Researcher: The target is a heme-binding protein from Pseudomonadota, and the site spans helices, strands and adjoining loops. The binder is a nanobody, numbered sequentially rather than by an antibody scheme.

Target: MSSKPVLTLDDARRIAAAAETEAQANGWKVTIAVADDGGHLLYLQRTHDTKFGSVETAIMKAHAAVAFQYATKDSETAVQTGRLIHLALPGVIPAEGGVPLLRDGVVIGGLGISGVRATQDGQIAAAGAAAL

Starting binder: EVQLVESGGGLVQPGGSLRLSCAASGFGDYIMVMSWVRQAPGKGLEWVATILVLVGITYYVDSVKGRFTISRDNAKKSLYLQMNSLRAEDTAVYYCAANSLFARISRGNFDYRGQGTLVTVSS

This is the structural model for those sequences.
């Protein structure tokens, strides 16, 4: 058995830089969090005047993406369509902005964005994920 | 009952193009993730590409980046793989695969995969 692919700190920095570029191009101030394959924080950056509540939220979005292996928008959509159990499940964040990061078909980490509207967080997340 | 039906395989010359299709039906819940995987003769399954359905984010194995494009048509609930600049090493049976977290939670853990479509890249 070979090792599982690993998300490196260099990978996380590249992902965060791409997300930051997208945020800056739109004038959006966000917290960017990258989690490893265990759901633990690997990299965090925050524009200093972003609301500090976005720190925990970005981290939780990155964690949820790894823990549940789906985009946090999936939980948001589930709630919007009446599956309210997602509001009660431990570790679920039903708000767009968290996405799993895949290499070789395996989730190797998660990216979480918080600080603007959920759809804007999601746009930033997509730009970051594209740099993987 | 979940069905995935691949089509669009065939024989092409190196450098050629093919577009694979996958018709998906019978899902009772959200489809979270769709993928293409392939199996070359005498080899195991290789992951090719994945799309995160709701957010549209795509991932590719390094060997196909820049040549293959995964996409979906939400109205038709169809998955596509546009394959350009084909090489002999792309020869394989290609399978469409899907995960539905909500259906899987209520019915257990299932991976859904079609029967495959053969792509042969040969001079």
């Amino acid at each position: 058995m070979s090792s599982k692919p690993v998300l490196t700190l260099d990978d996380a920095r590249r992902i965060a830089a791409a997300a930051e570029t997208e945020a800056q191009a739109n004038g959006w101030k966000v917290t960017i969090a990258v989690a490893d394959d265990g759901g633990h924080l690997l990299y965090l950056q925050r524009t200093h005047d972003t609301k500090f509540g976005s720190v925990e939220t970005a981290i939780m979005k990155a964690h949820a993406a790894v823990a549940f292996q789906y985009a946090t928008k999936d939980s948001e959509t589930a709630v919007q369509t009446g599956r309210l159990i997602h509001l009660a499940l431990p570790g679920v964040i039903p708000a767009e902005g968290g996405v799993p990061l895949l290499r070789d078909g395996v989730v190797i980490g998660g990216l979480g964005i918080s600080g603007v509207r959920a759809t804007q967080d999601g746009q930033i997340a997509a730009a970051g994920a594209a740099a993987l | 009952e979940v069905q995935l039906v691949e089509s669009g395989g065939g024989l092409v010359q190196p450098g050629g193009s093919l577009r694979l299709s996958c018709a998906a039906s019978g899902f009772g819940d959200y489809i979270m993730v769709m993928s293409w995987v392939r199996q070359a003769p005498g080899k195991g399954l290789e992951w090719v590409a994945t799309i995160l359905v709701l957010v549209g984010i795509t991932y590719y194995v390094d060997s196909v980046k820049g040549r293959f494009t995964i996409s979906r048509d939400n109205a038709k609930k169809s998955l596509y793989l546009q394959m350009n600049s084909l090489r002999a090493e792309d020869t394989a049976v290609y399978y469409c695969a899907a995960n539905s977290l909500f259906a899987r939670i209520s019915r257990g853990n299932f991976d859904y995969r079609g029967q495959g479509t053969l792509v042969t890249v040969s001079s």

Modeller: All the structures and binding outcomes here come from computation, not measurement.

Researcher: The first mutant changes binder Tyr30 to Trp in CDR1 and Thr50 to Ser in CDR2. Tyr30 grazes target Ala78, and Thr50 rests against target Leu102. Should this pair be avoided?

Modeller: Yes, predicted binding drops. Trp30 finds no steady partner, Ser50 only brushes target Leu102, and the pose shifts. Threonine's lost methyl may matter, but either change could be responsible.

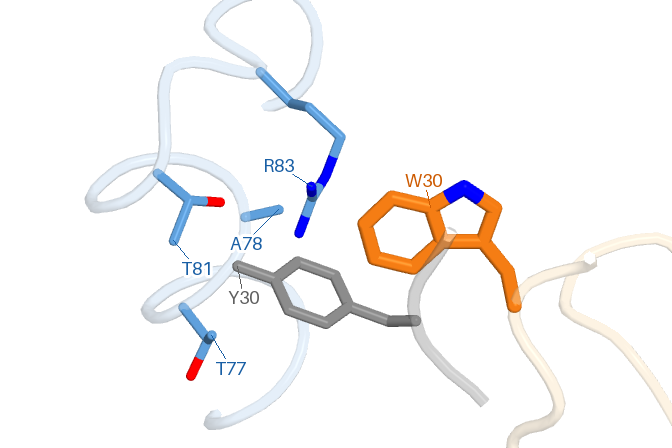
Tyr30 to Trp near target Thr77, Ala78 and Arg83, with the old side chain gray, the new one orange and target residues blue. These views use one predicted model apiece and draw its polar contacts as dashes; the description keeps to bonds found in a majority of the models.

Researcher: Back on the starting design, CDR2's Val55 touches target Ala71 and Lys73. Is Val55 to Leu expected to enhance or reduce affinity?

Modeller: It is expected to reduce it greatly. No reliable pose emerges, suggesting that the longer side chain fits poorly.

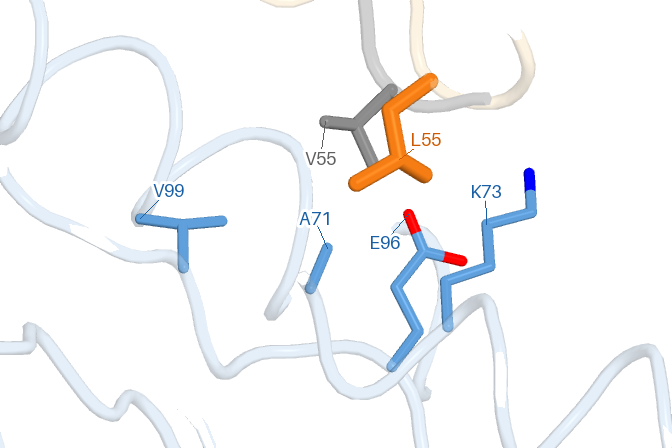
Val55 to Leu near target Ala71, Lys73 and Val99.

Researcher: CDR1's Met32 lies against target Asp74. Does the Met32 to Ser mutant bind more tightly than the start?

Modeller: Yes, it is predicted to, and it becomes the current lead. Ser32 hardly reaches Asp74, but binder Tyr30 now hydrogen-bonds to that aspartate and binder Leu101 contacts it. Removing bulk probably lets these neighbours approach.

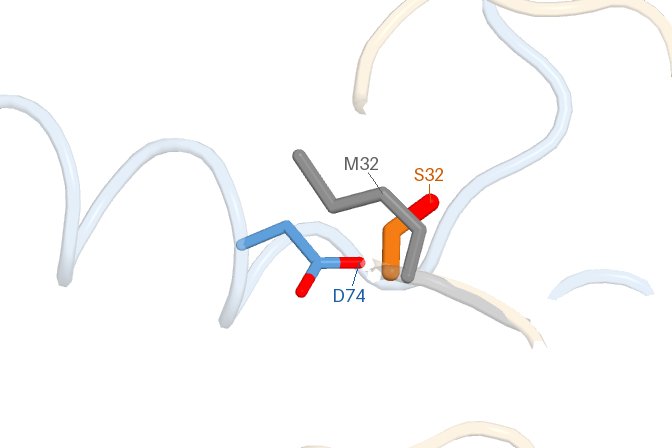
Met32 to Ser beside target Asp74.

Researcher: In this lead, CDR3's Phe102 touches target Tyr70, His86 and Leu89. What's the verdict on Phe102 to Asn?

Modeller: Neutral: predicted binding is about the same, so Phe stays. Asn102 makes no lasting contact, which suggests that the ring contributes little overall.

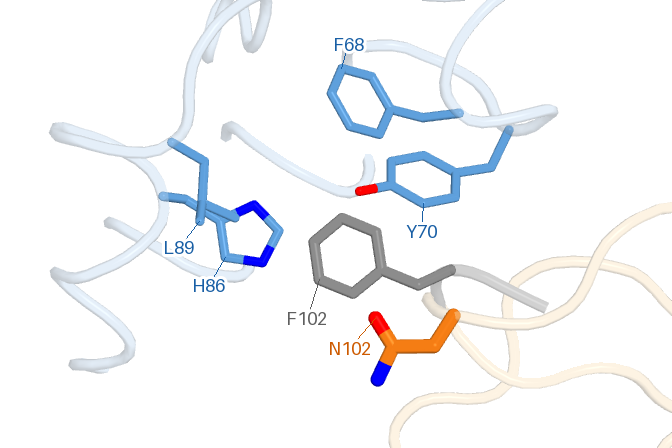
Phe102 to Asn near target Tyr70, His86 and Leu89.

Researcher: CDR2's Leu54 meets target Lys73, Asp74 and Thr77. Does Leu54 to Ser leave binding unchanged?

Modeller: No, modelled binding goes up, and Ser54 joins the lead. It keeps the Lys73 contact and hydrogen-bonds to Asp74, while binder Tyr30 reaches Thr77. A small hydroxyl side chain plausibly suits this charged helical patch better than a hydrocarbon.

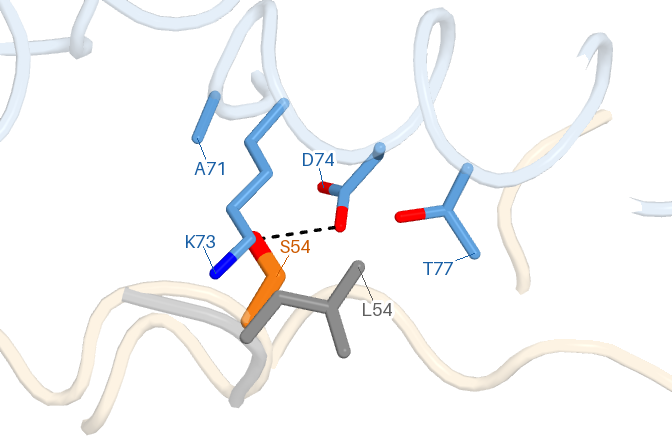
Leu54 to Ser beside target Lys73, Asp74 and Thr77.

Researcher: CDR2's Ile57 sits against target Val99, Ala126 and Ala129, and CDR3's Ile105 against target Gln69. How does binding shift, if at all, with Ile57 to Phe plus Ile105 to Thr?

Modeller: It shifts sharply downward in the prediction. Phe57 adds target Ala125, and Thr105 makes a backbone hydrogen bond to Gln69, but binder Tyr30 leaves target Asp74 and Thr77 for Arg83. The ring may be too bulky, though its effect isn't isolated.

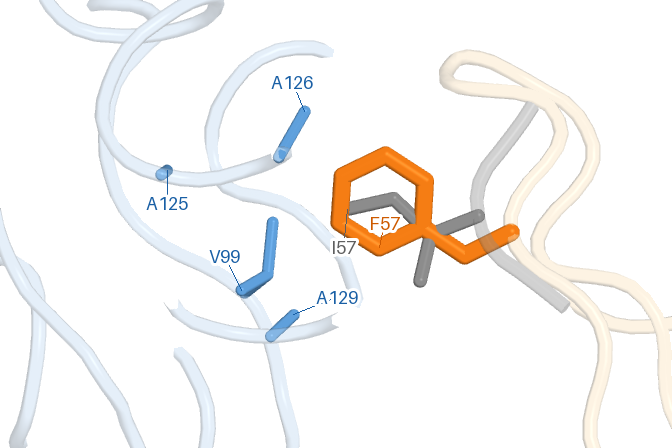
Ile57 to Phe among target Val99, Ala125, Ala126 and Ala129.

Researcher: CDR1's Gly28 has no stable contact with the target. Should Gly28 to Thr be avoided?

Modeller: Not necessarily; it's predicted to be neutral, and the lead stands. Thr28 finds no partner either. Binder Tyr30 loses target Asp74 and Thr77 here too, so that loss alone seems insufficient to explain a drop.

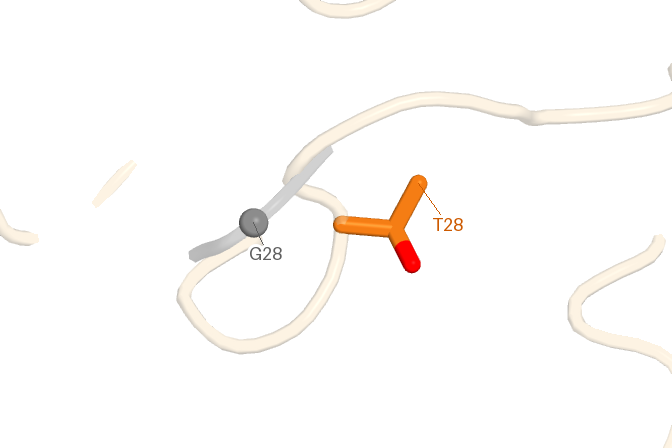
Gly28 to Thr, with the old binder laid onto the new pose and no target residue near enough to draw.

Researcher: Binder Val55 contacts target Ala71 and Lys73, while CDR3's Leu101 contacts target Tyr70, Asp74 and His86. Is Val55 to Ile with Leu101 to Trp expected to enhance or reduce affinity?

Modeller: A large reduction is expected. Trp101 keeps those partners and adds target Leu89, while Ile55 moves to target Val99 and Gly122. As with leucine, position 55 may lack room for another carbon, although tryptophan could share the blame.

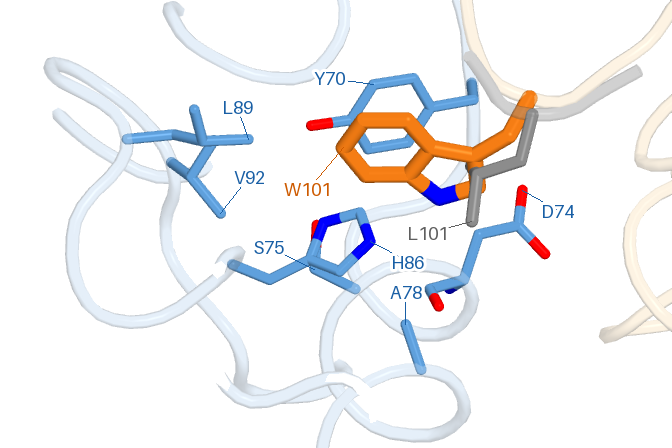
Leu101 to Trp near target Tyr70, Asp74, His86 and Leu89.

Researcher: Binder Ser54 touches target Lys73 and hydrogen-bonds to Asp74; binder Phe102 now touches only target His86. Does Ser54 to Tyr with Phe102 to Glu give tighter binding than the current lead?

Modeller: No, predicted binding is weaker. Tyr54 lies against target Asp74 and Thr77 without the hydrogen bond, and Glu102 has no steady partner. Renewed bulk at 54 is a plausible cause, but the added charge could also matter.

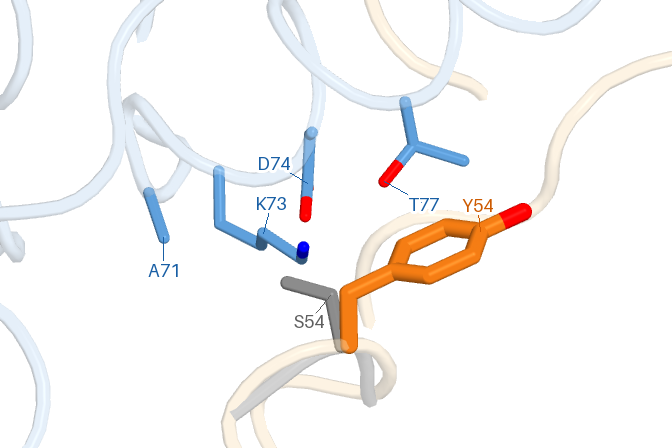
Ser54 to Tyr beside target Lys73, Asp74 and Thr77.

Researcher: CDR2's Leu52 rests on target Pro100. What's the verdict on Leu52 to Gly?

Modeller: Very unfavourable, with much weaker predicted binding. The binder cannot be placed with confidence. Leucine against the proline ring probably provides a hydrophobic anchor that glycine cannot.

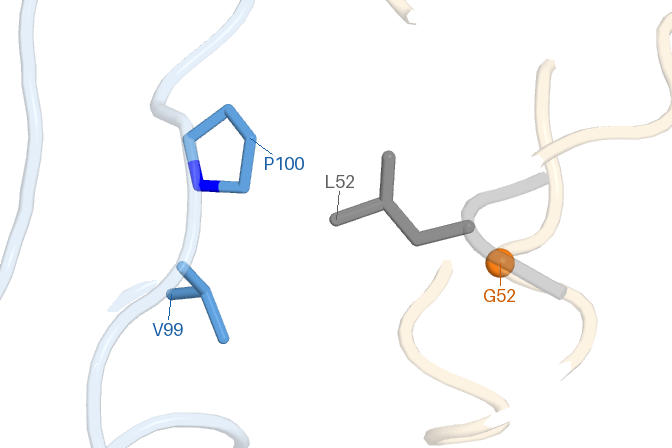
Leu52 to Gly beside target Val99 and Pro100.

Researcher: CDR1's Val33 just brushes target Gln69. Does Val33 to Ser leave binding unchanged?

Modeller: Yes, essentially unchanged in the prediction, and the lead keeps Val. Ser33 loses that slight contact, which presumably matters little.

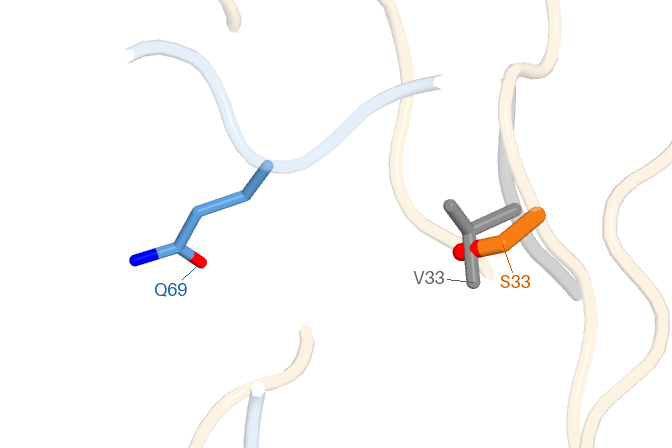
Val33 to Ser near target Gln69.

Researcher: CDR2's Tyr59 hydrogen-bonds to the backbone of target Pro100 and nestles against target Leu101, Leu102 and Leu132. How does binding shift with Tyr59 to Val?

Modeller: Computed binding shifts far downward. Val59 retains only target Leu102. It has no hydroxyl for the hydrogen bond and is probably too short to cover the leucine patch.

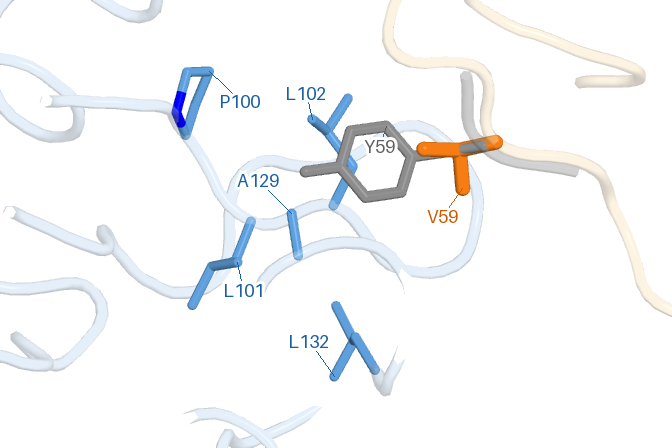
Tyr59 to Val near target Pro100, Leu101, Leu102 and Leu132.

Researcher: Binder Leu101 meets target Tyr70, Asp74 and His86, and binder Phe102 also meets that histidine. Should Leu101 to Met with Phe102 to Gly be avoided?

Modeller: No, the pair boosts predicted binding and enters the lead. Met101 keeps Tyr70 and Asp74, while Gly102 has no steady contact. Binder Ile105 gains a backbone hydrogen bond to target Gln69 and contacts with target Leu102 and Val107. Greater flexibility may let CDR3 settle better, though neither change earns the credit alone.

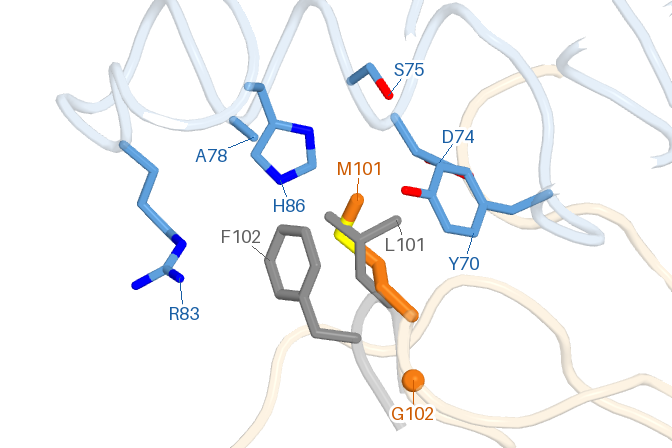
Leu101 to Met and Phe102 to Gly near target Tyr70, Asp74 and His86.

Researcher: Binder Met101 now touches target Tyr70 and Asp74. CDR3's Arg107 lies along target Asp104, Gly105 and Val106, hydrogen-bonding to the Asp104 backbone. Is Met101 to Ser with Arg107 to Lys expected to enhance or reduce affinity?

Modeller: It is expected to reduce it. Ser101 loses its hold, and Lys107 merely grazes Gly105. Serine is probably too short, and lysine keeps the charge without arginine's broad hydrogen-bonding group. Either loss could explain the result.

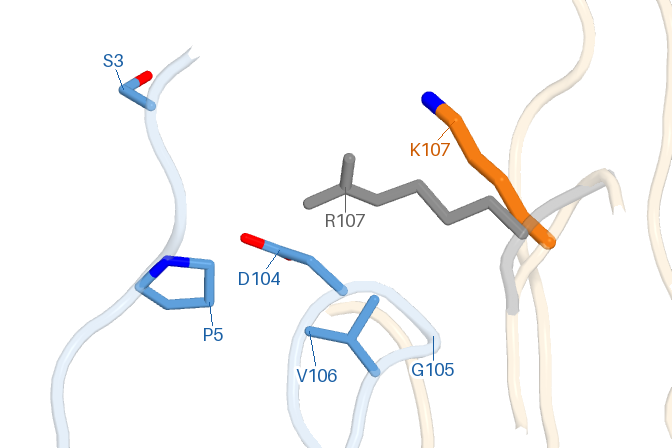
Arg107 to Lys beside target Asp104, Gly105 and Val106.

Researcher: Binder Thr50 touches target Leu102, as does binder Ile105, which also engages target Gln69 and Val107. Does Thr50 to Gly with Ile105 to Phe give tighter binding than the current lead?

Modeller: No, modelled binding is weaker. Gly50 has no steady partner, Phe105 keeps only Gln69 without the hydrogen bond, and binder Arg107 loses its hydrogen bond too. Uncovering hydrophobic target Leu102 may be the shared cost.

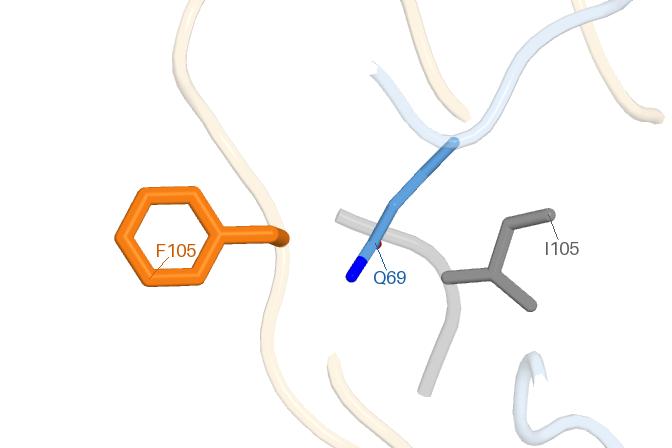
Ile105 to Phe near target Gln69, with the old binder laid onto the new pose.

Researcher: Binder Ser54 engages target Lys73 and Asp74, and binder Arg107 spans target Asp104 to Val106. Does Ser54 to His with Arg107 to Tyr leave binding unchanged?

Modeller: No, predicted binding goes down. His54 still hydrogen-bonds to Asp74 but loses Lys73, and Tyr107 makes no lasting contact. Losing arginine's grip may contribute, as may the bulk at 54.

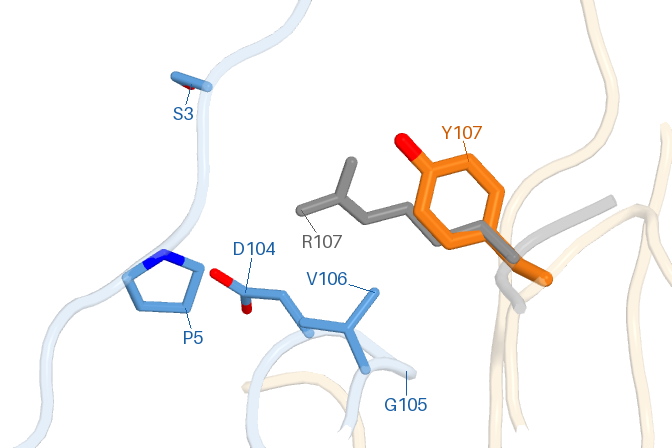
Arg107 to Tyr near target Asp104, Gly105 and Val106.

Researcher: Binder Leu52 still rests on target Pro100. How does binding shift with Leu52 to Asn?

Modeller: It is predicted to shift steeply downward, and no dependable pose emerges. Asparagine is close to leucine in size but polar, so, taken with glycine, it suggests a need for hydrophobic surface here.

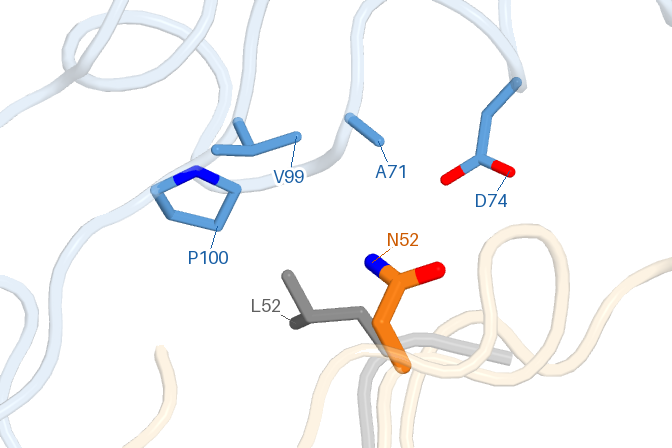
Leu52 to Asn near target Val99 and Pro100.

Researcher: Which design is best overall?

Modeller: The one carrying Met32 to Ser, Leu54 to Ser, Leu101 to Met and Phe102 to Gly. It is predicted to bind far better than the start, with a confidently modelled interface.

Final binder: EVQLVESGGGLVQPGGSLRLSCAASGFGDYISVMSWVRQAPGKGLEWVATILVSVGITYYVDSVKGRFTISRDNAKKSLYLQMNSLRAEDTAVYYCAANSMGARISRGNFDYRGQGTLVTVSS

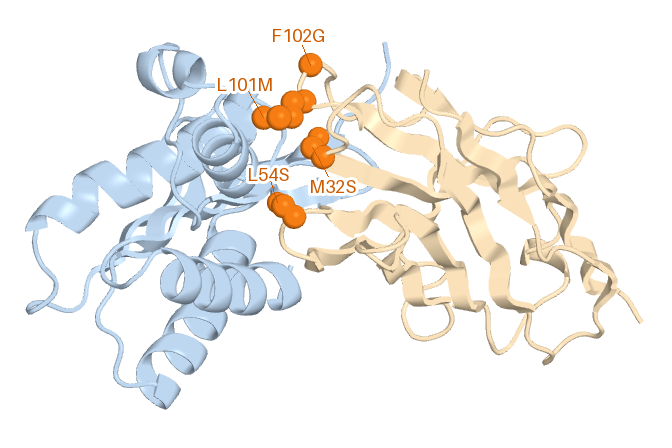
The final complex, with the target pale blue, the binder pale orange and side chains that differ from the start as orange spheres.

Researcher: What does this target want from a binder?

Modeller: The predictions favour a closely fitted hydrophobic CDR2: Leu52 on target Pro100, compact Val55 by target Ala71 and Lys73, and Tyr59 reaching the target's Pro100 backbone and leucine patch. Around target Asp74, they favour small, polar serines at binder positions 32 and 54.

With less certainty, because the evidence comes from paired changes, they favour binder Thr50 and Ile105 over target Leu102, binder Ile57 against target Val99, flexible Met101 and Gly102 in CDR3, and binder Arg107 at the target's Asp104 backbone.

They argue against glycine or asparagine at binder position 52, a longer side chain at 55, and valine at 59. Every mutant that introduces an aromatic ring also fares worse, though always alongside another change, so bulk that adds contacts is no guarantee of better predicted binding.